Researcher: The target is SlyA, a transcriptional regulator from Pseudomonadota, and the binder is an 85-residue minibinder.

Target: MVPPRGKEQFGFDLARLARLWRARLDERLAPLGLTQAKWTILLHLSKADGHLPQRELVDRVGVEGPTLVRVLDGLERLGLLERRDCPTDRRSKIVHLTPAATPLIVEIAAIAAALRTEVMTGLDDADLDLCQRIIARMTSNLGGNRAEDGDAQ

Starting binder: SSEERARELARRLLRLYERIRFARNLEKGRRLAREFIKIWKELGELLKENGIEKVVYRESEDSEITLTMRKGEQWVKIKAKPVSQ

The predicted pose of the binder on its target:
């Protein structure tokens, strides 16, 4: 087992891990006909009780607005989401998951869980708990607790 | 009653979702997902056939399922404790 190389390398290692994890998830979800933008949108909506303002979704997904609109159009044509006018601001759109999305979301959850188990191979619960506490502290130091979950994962 | 049966089905959905989120391999996870989807459809039909527009089942403040019928379609919110990371 190779010891950590230092505080500077730690940040690079975290970024690399996050990219690898996301890439593997993307590979496994591709057979479902899901691009990264599509499954990211569905997961963010699912975590937000099934709906989000469109501009907040743009921010969470991290793509350009016109690109998000194009992906939303595709998902809406598939019947997986709807866009509705905001009752208090008619210039705003609220993106809602539909019931037809539930089977797909549950399957995404199954694939994500299987990958997570593979990533966690050889780690015990005490090590995982410590790592989670460390990451949570670092996230808090960066102000990451202001939004319920501002990170795209 | 129909409401009690709906709550029993919702309880099973929450437990299945938890098991799916922590399934150790894809085969098991997909088997659990298929069972979830079957129960999801059964619950939706039960609510529709009995004119029940909304049912809420909670195990805790952080774990609940809400089913709402909207224009004959089933709408669901599944709220579960965050995955620790």
């Amino acid at each position: 087992m190779v010891p950590p190389r230092g505080k500077e390398q730690f940040g690079f290692d975290l970024a690399r891990l996050a990219r690898l994890w996301r890439a593997r998830l993307d590979e496994r979800l591709a057979p479902l006909g899901l691009t990264q933008a599509k499954w990211t949108i569905l997961l963010h909506l699912s975590k937000a009780d099934g709906h989000l303002p469109q501009r907040e979704l743009v921010d969470r997904v991290g793509v350009e607005g016109p690109t998000l609109v194009r992906v939303l159009d595709g998902l809406e044509r598939l019947g997986l989401l709807e866009r509705r006018d905001c009752p208090t601001d008619r210039r705003s759109k609220i993106v809602h998951l539909t019931p037809a999305a539930t089977p797909l979301i549950v399957e995404i959850a199954a694939i994500a869980a299987a990958l997570r188990t593979e990533v966690m191979t050889g780690l015990d619960d005490a090590d995982l708990d410590l790592c989670q506490r460390i990451i949570a502290r670092m996230t808090s130091n960066l102000g990451g607790n202001r939004a319920e979950d501002g990170d795209a994962q | 009653s129909s409401e009690e049966r709906a709550r029993e089905l919702a309880r099973r959905l929450l437990r299945l979702y938890e098991r799916i989120r922590f399934a150790r391999n894809l085969e098991k996870g997909r088997r659990l997902a298929r069972e979830f989807i079957k129960i999801w459809k059964e619950l939706g039909e039960l609510l529709k056939e009995n004119g029940i527009e909304k049912v809420v089942y909670r195990e805790s403040e952080d774990s609940e399922i809400t089913l709402t019928m909207r224009k004959g379609e089933q709408w669901v919110k599944i709220k579960a404790k965050p995955v620790s990371q």

Where do they meet?

Modeller: Mainly along a helical stretch of the target, from Pro99 to Thr117. All structures and outcomes here are computed, with no experimental confirmation. Residues belong to the binder unless I attribute them to the target.

Researcher: Would Arg70→Trp + Ser84→Tyr be a step backward?

Modeller: Yes, predicted binding worsens sharply. Arg70 sits near the like charge of target Arg84, and Ser84 has no stable contact. Removing repulsion looks helpful, yet no reliable pose emerges, which these contacts don't explain.

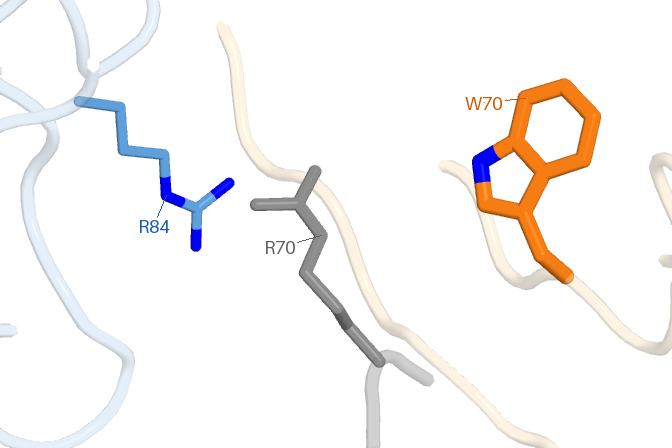
Arg70→Trp overlaid on the earlier pose near target Arg84, with the old side chain gray, the new orange and the target blue. Only one of the repeated predictions is pictured each time, with dashes for its possible hydrogen bonds; the description keeps to bonds found in a majority of the models.

Researcher: Rate Asn25→Met + Val76→Leu as positive, negative or null for affinity.

Modeller: Strongly negative, in the prediction. The original residues only graze target Ala114 and Thr102, respectively, so it is unclear why the variant cannot be placed confidently.

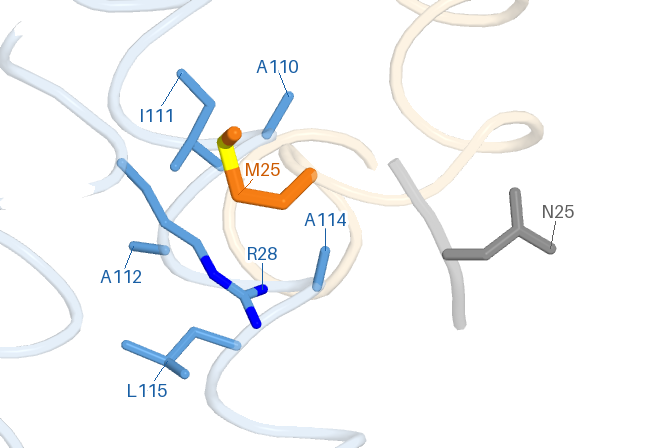
Asn25→Met overlaid on the earlier pose, near target Ile111 and Ala114.

Researcher: What's Ile37→Val + Trp40→Tyr + Lys77→Tyr likely to do to binding?

Modeller: It is expected to diminish it. Ile37 rests on target Pro103, Trp40 on target Pro99 and Thr102, and Lys77 on target Asp49. Smaller side chains may cover the prolines less well, but the new pose is uncertain.

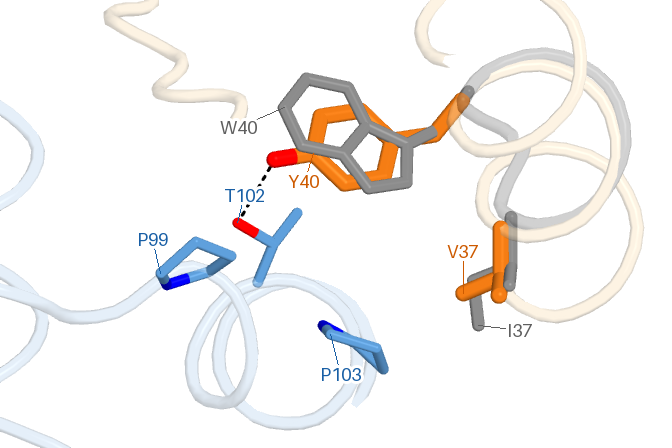
Trp40→Tyr + Ile37→Val beside target Pro99, Thr102 and Pro103.

Researcher: Would Arg21→Leu + Lys28→Glu + Val76→Met set the binder back?

Modeller: No, it is a large predicted step forward and becomes the running best. Position 21 keeps its backbone hydrogen bond to target Arg116, 28 still lacks a steady partner, and 76 still grazes target Thr102. Elsewhere, Ala33 gains packing against target Glu107, and Glu73 against target Pro99. The benefit may be indirect, and no single substitution can take credit.

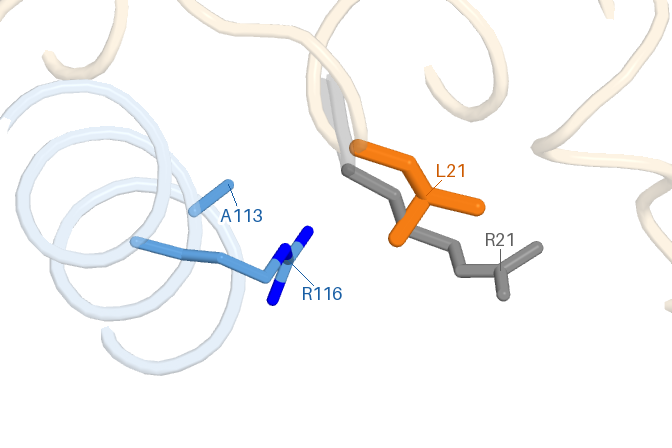
Arg21→Leu beside target Ala113 and Arg116.

Researcher: How would you rate Trp75→Tyr + Met76→Leu for affinity?

Modeller: Positive, as modelled, and both carry forward. Trp75 lies against target Thr98 and Pro99, while the smaller tyrosine keeps only the proline, a good partner for an aromatic ring. Position 76 still brushes target Thr102. Leucine is tolerated here, hinting that Met25 is the trouble in the second trial, although the background differs.

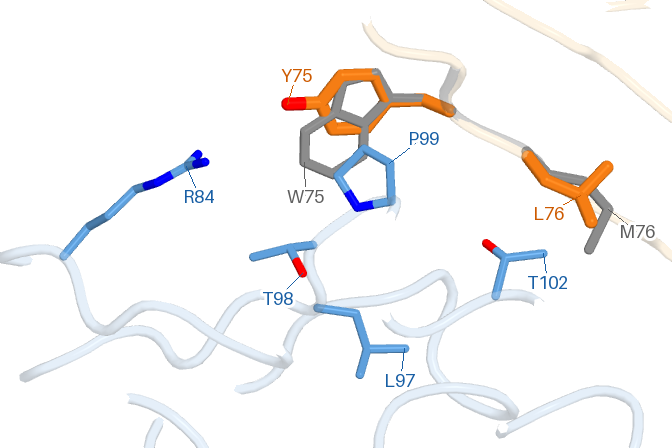
Trp75→Tyr + Met76→Leu beside target Thr98, Pro99 and Thr102.

Researcher: What should Ala23→Ser + Ala33→Ser + Phe36→Asp do to binding?

Modeller: Diminish it greatly, by the prediction, leaving no dependable pose. Ala23 meets target Ala114 and makes a backbone hydrogen bond to target Thr117. Ala33 and Phe36 both cover target Val106. Polar replacements, especially aspartate, probably cost too much to bury against these nonpolar groups.

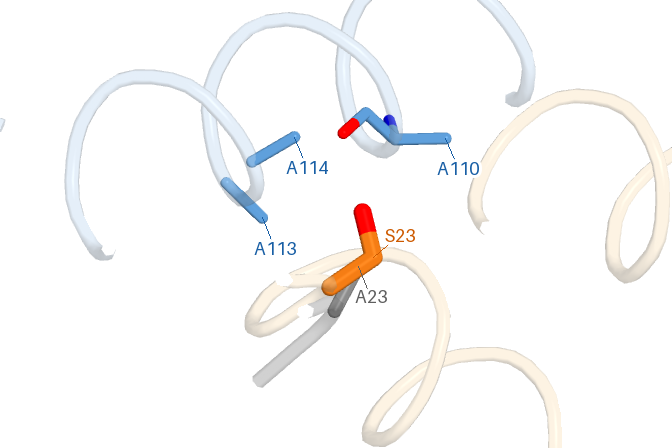
Ala23→Ser overlaid on the earlier pose, near target Ala113 and Ala114.

Researcher: Is Leu21→Lys + Arg24→Gln + Leu26→Ala a step backward?

Modeller: Yes, a large predicted one, with the placement unresolved. Leu21 bonds through its backbone and Arg24 only skims target Thr117, whereas Leu26 packs against target Ile111. Shortening that hydrophobic side chain is a plausible cause.

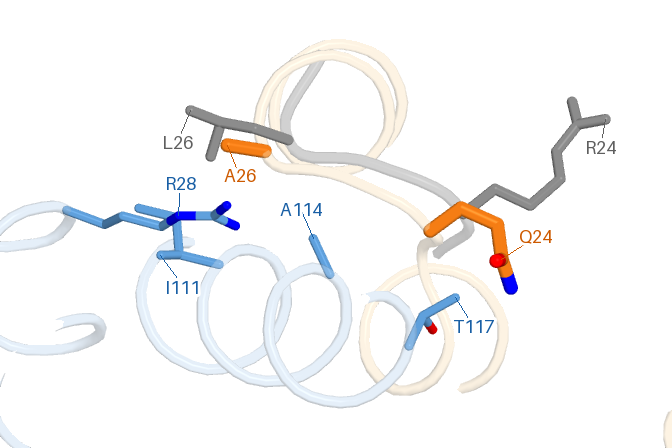
Leu26→Ala + Arg24→Gln overlaid on the earlier pose, near target Ile111 and Thr117.

Researcher: Positive, negative or null for Ile37→Trp + Leu76→Tyr?

Modeller: Strongly negative for computed affinity. Ile37 sits on target Pro103 and Leu76 lightly touches target Thr102. Two bulky aromatics may not fit, though there is no trustworthy pose to confirm crowding.

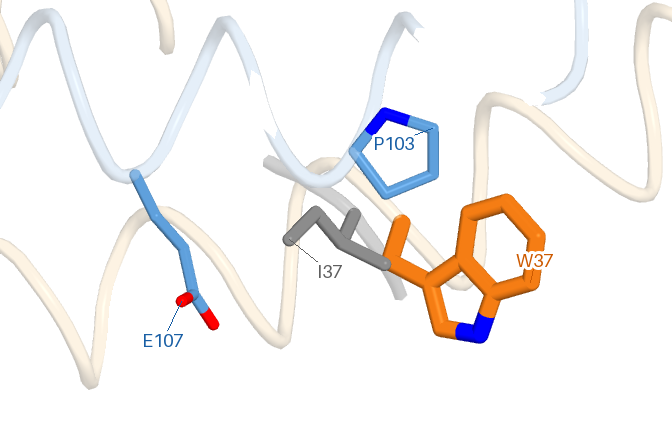
Ile37→Trp beside target Pro103 and Glu107.

Researcher: What's the likely effect of Leu21→Gln + Leu26→Pro?

Modeller: Much weaker predicted binding. Gln21 adds a hydrogen bond to target Arg116, and Leu76 settles onto target Thr102. But Pro26 trades packing on target Ile111 for glancing contacts, and Ala33 loses target Val106. Proline, lacking a backbone NH, may also disturb the binder's second helix.

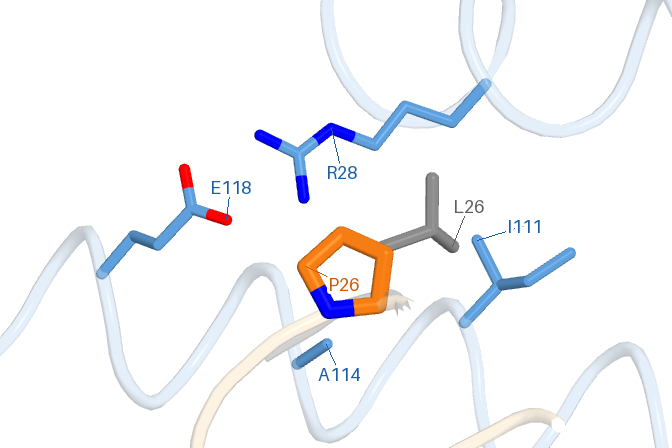
Leu26→Pro among target Arg28, Ile111, Ala114 and Glu118.

Researcher: Would Ala33→Asn + Trp40→His lose ground?

Modeller: Yes, modelled binding falls steeply and the pose becomes unreliable. Ala33 lies against target Val106 and Glu107, and Trp40 against target Thr102 and Pro103. Asparagine adds polar bulk and histidine offers less surface; either could spoil the fit.

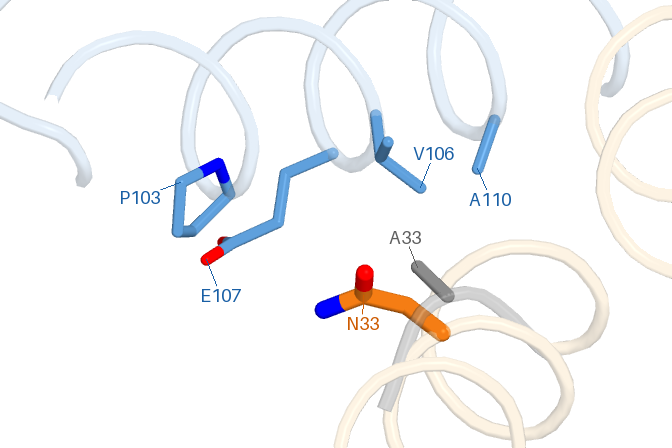
Ala33→Asn overlaid on the earlier pose, near target Val106 and Glu107.

Researcher: Rate Phe22→Gly + Glu73→Gln for affinity.

Modeller: Positive, the prediction says, making this the running best. Phe22 only brushes target Ala113 and Thr117, and glycine keeps the latter touch. Gln73 packs against target Pro99 as glutamate does, while Ala33 loses target Val106. A neutral amide may suit the proline better, but the contacts don't clearly explain the gain.

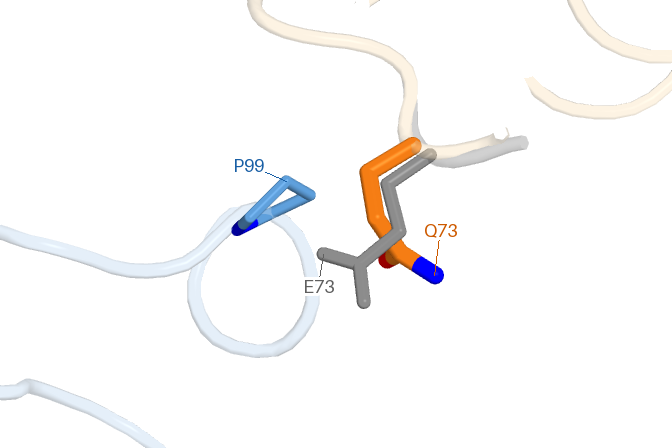
Glu73→Gln beside target Pro99.

Researcher: What's Ile20→Leu + Asn25→Ser + Trp40→Arg likely to do?

Modeller: Greatly diminish predicted binding, with no settled pose. Ile20 fits against target Ala109 and Ala110, while Asn25 is peripheral. Leucine branches differently, and arginine replaces Trp40's broad ring with a flexible charge, so packing could suffer at either place.

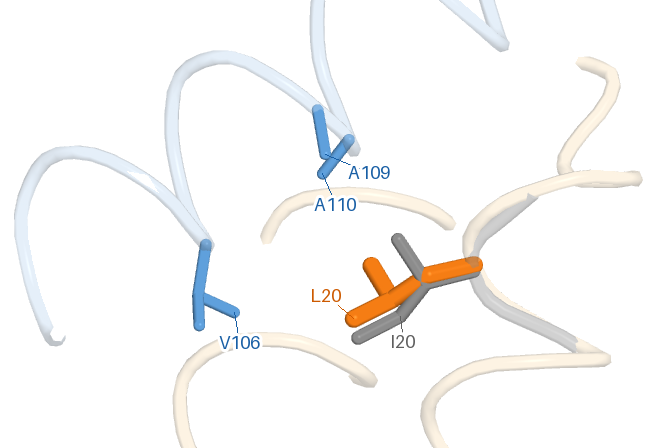
Ile20→Leu overlaid on the earlier pose, near target Val106, Ala109 and Ala110.

Researcher: Would Gly29→Tyr + Gln74→Phe be a step backward?

Modeller: Yes, computed binding is far worse and the placement uncertain. Gly29 just reaches target Ala110, and Gln74 target Pro99. A glycine so near the target helix may leave no room for a ring.

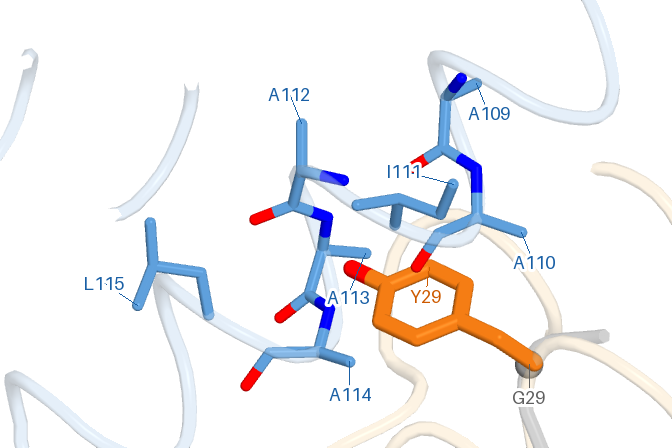
Gly29→Tyr overlaid on the earlier pose, near target Ala110 and Ala114.

Researcher: How does Leu21→Ile + Arg30→Val + Ile37→Ala rate?

Modeller: Negative for predicted affinity. The backbone bond to target Arg116 survives and position 30 still makes only light contacts, but Ala37 scarcely reaches target Pro103, and Tyr17 loses target Ala109. Ile20 and Ala33 gain packing on target Val106, apparently too little to compensate.

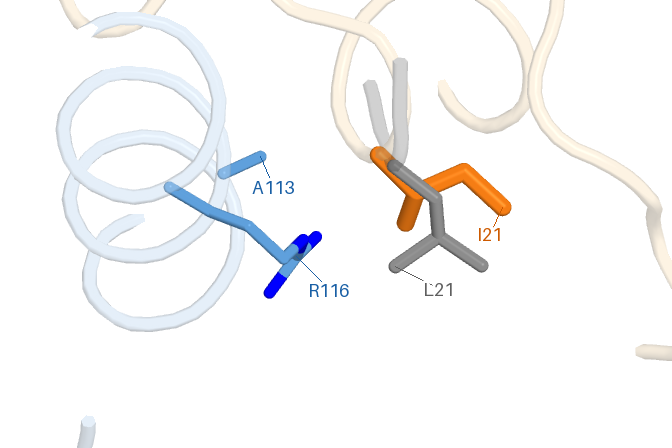
Leu21→Ile beside target Ala113 and Arg116.

Researcher: What would Gln74→His + Leu76→Gly do to binding?

Modeller: It is expected to weaken it severely, with no credible pose. Gln74 is marginal to the interface, but Leu76 packs against target Thr102 in the running best. Glycine removes that side chain and may loosen the strand.

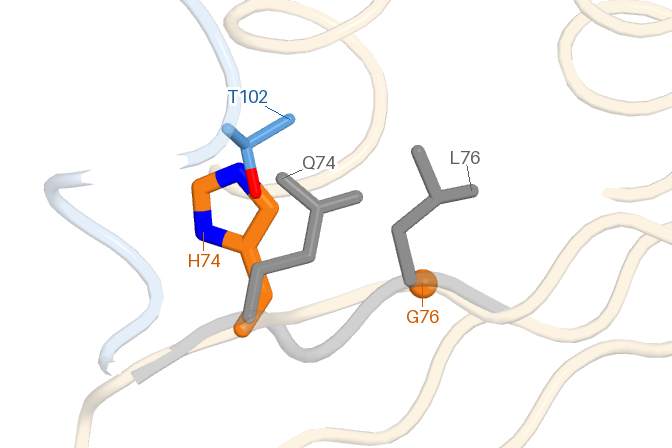
Leu76→Gly + Gln74→His overlaid on the earlier pose, near target Thr102.

Researcher: Is Arg30→Lys + Phe36→Glu a setback?

Modeller: Yes, a large predicted one, and the pose is undetermined. Lysine conserves the charge of Arg30, which only skims the target. Glutamate puts a charge where Phe36 covers target Val106, making it the likelier cause.

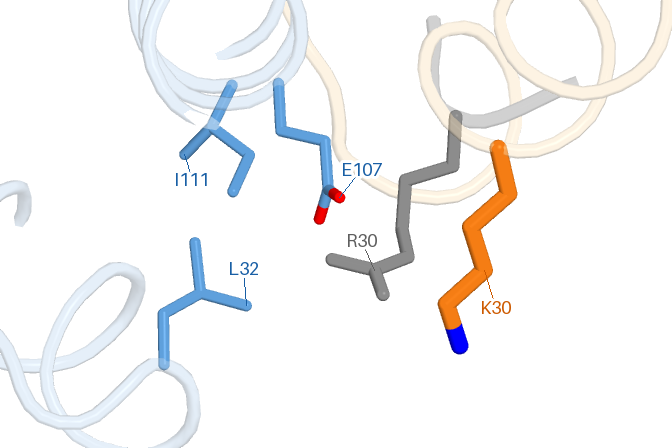
Arg30→Lys overlaid on the earlier pose, near target Leu32, Glu107 and Ile111.

Researcher: Positive, negative or null for Leu26→Arg + Ile37→Arg?

Modeller: Negative, as modelled. Arg37 keeps the contact with target Pro103 and adds a salt bridge to target Glu107. However, Arg26 leaves target Ile111 for the like-charged target Arg28, and Trp40 loses target Pro103. Repulsion and lost packing probably outweigh the bridge.

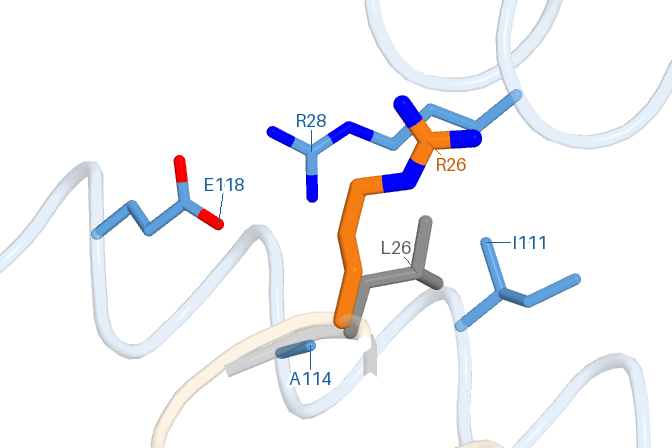
Leu26→Arg beside target Arg28 and Ile111.

Researcher: What's Tyr17→Met + Ala33→Phe + Trp40→Leu likely to do?

Modeller: Sharply diminish predicted binding, with no convincing placement. Tyr17 rests on target Ala109, Ala33 on target Glu107, and Trp40 on target Thr102 and Pro103. Phenylalanine may overfill alanine's space while the other two positions lose aromatic surface.

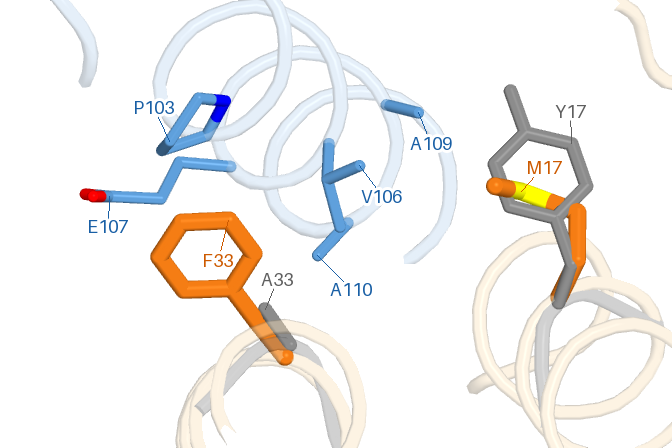
Ala33→Phe + Tyr17→Met overlaid on the earlier pose, near target Val106, Glu107 and Ala109.

Researcher: Which variant ranks highest overall?

Modeller: The one carrying Arg21→Leu + Phe22→Gly + Lys28→Glu + Glu73→Gln + Trp75→Tyr + Val76→Leu. It is predicted to bind far better than the start, with a confidently modelled interface.

Its sequence: SSEERARELARRLLRLYERILGARNLEEGRRLAREFIKIWKELGELLKENGIEKVVYRESEDSEITLTMRKGQQYLKIKAKPVSQ

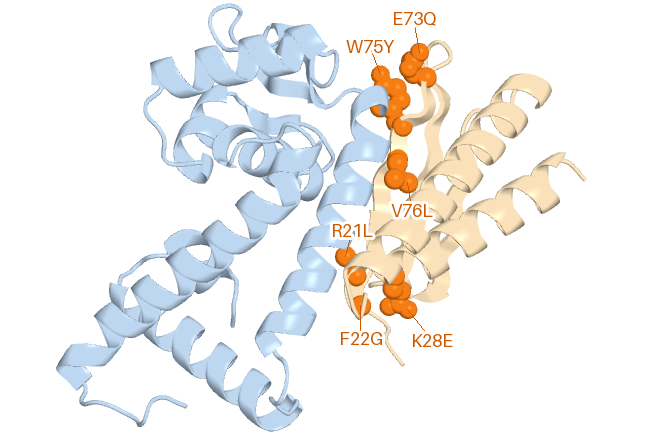
The final complex, with the target pale blue, the binder pale orange and side chains differing from the start as orange spheres.

Researcher: What does this target want from a binder?

Modeller: The predictions favor close, largely nonpolar packing along its helix. That means aliphatic Ile20, Leu26 and Ile37 against target Ala110, Ile111 and Pro103, respectively, and aromatic Tyr17, Phe36 and Trp40 against target Ala109, Val106 and Thr102. Positions 29 and 33 seem best kept small.

At one end, Leu21 and Ala23 make backbone hydrogen bonds to target Arg116 and Thr117. At the other, Gln73 and Tyr75 cover target Pro99, Leu76 meets target Thr102, and Lys77 forms a salt bridge with target Asp49.

The predictions disfavor shrinking or charging the central hydrophobic residues, crowding the small ones, placing positive charge near target Arg28, and trading packing for an extra polar bond. Since every trial combines substitutions, each position's preference remains an inference.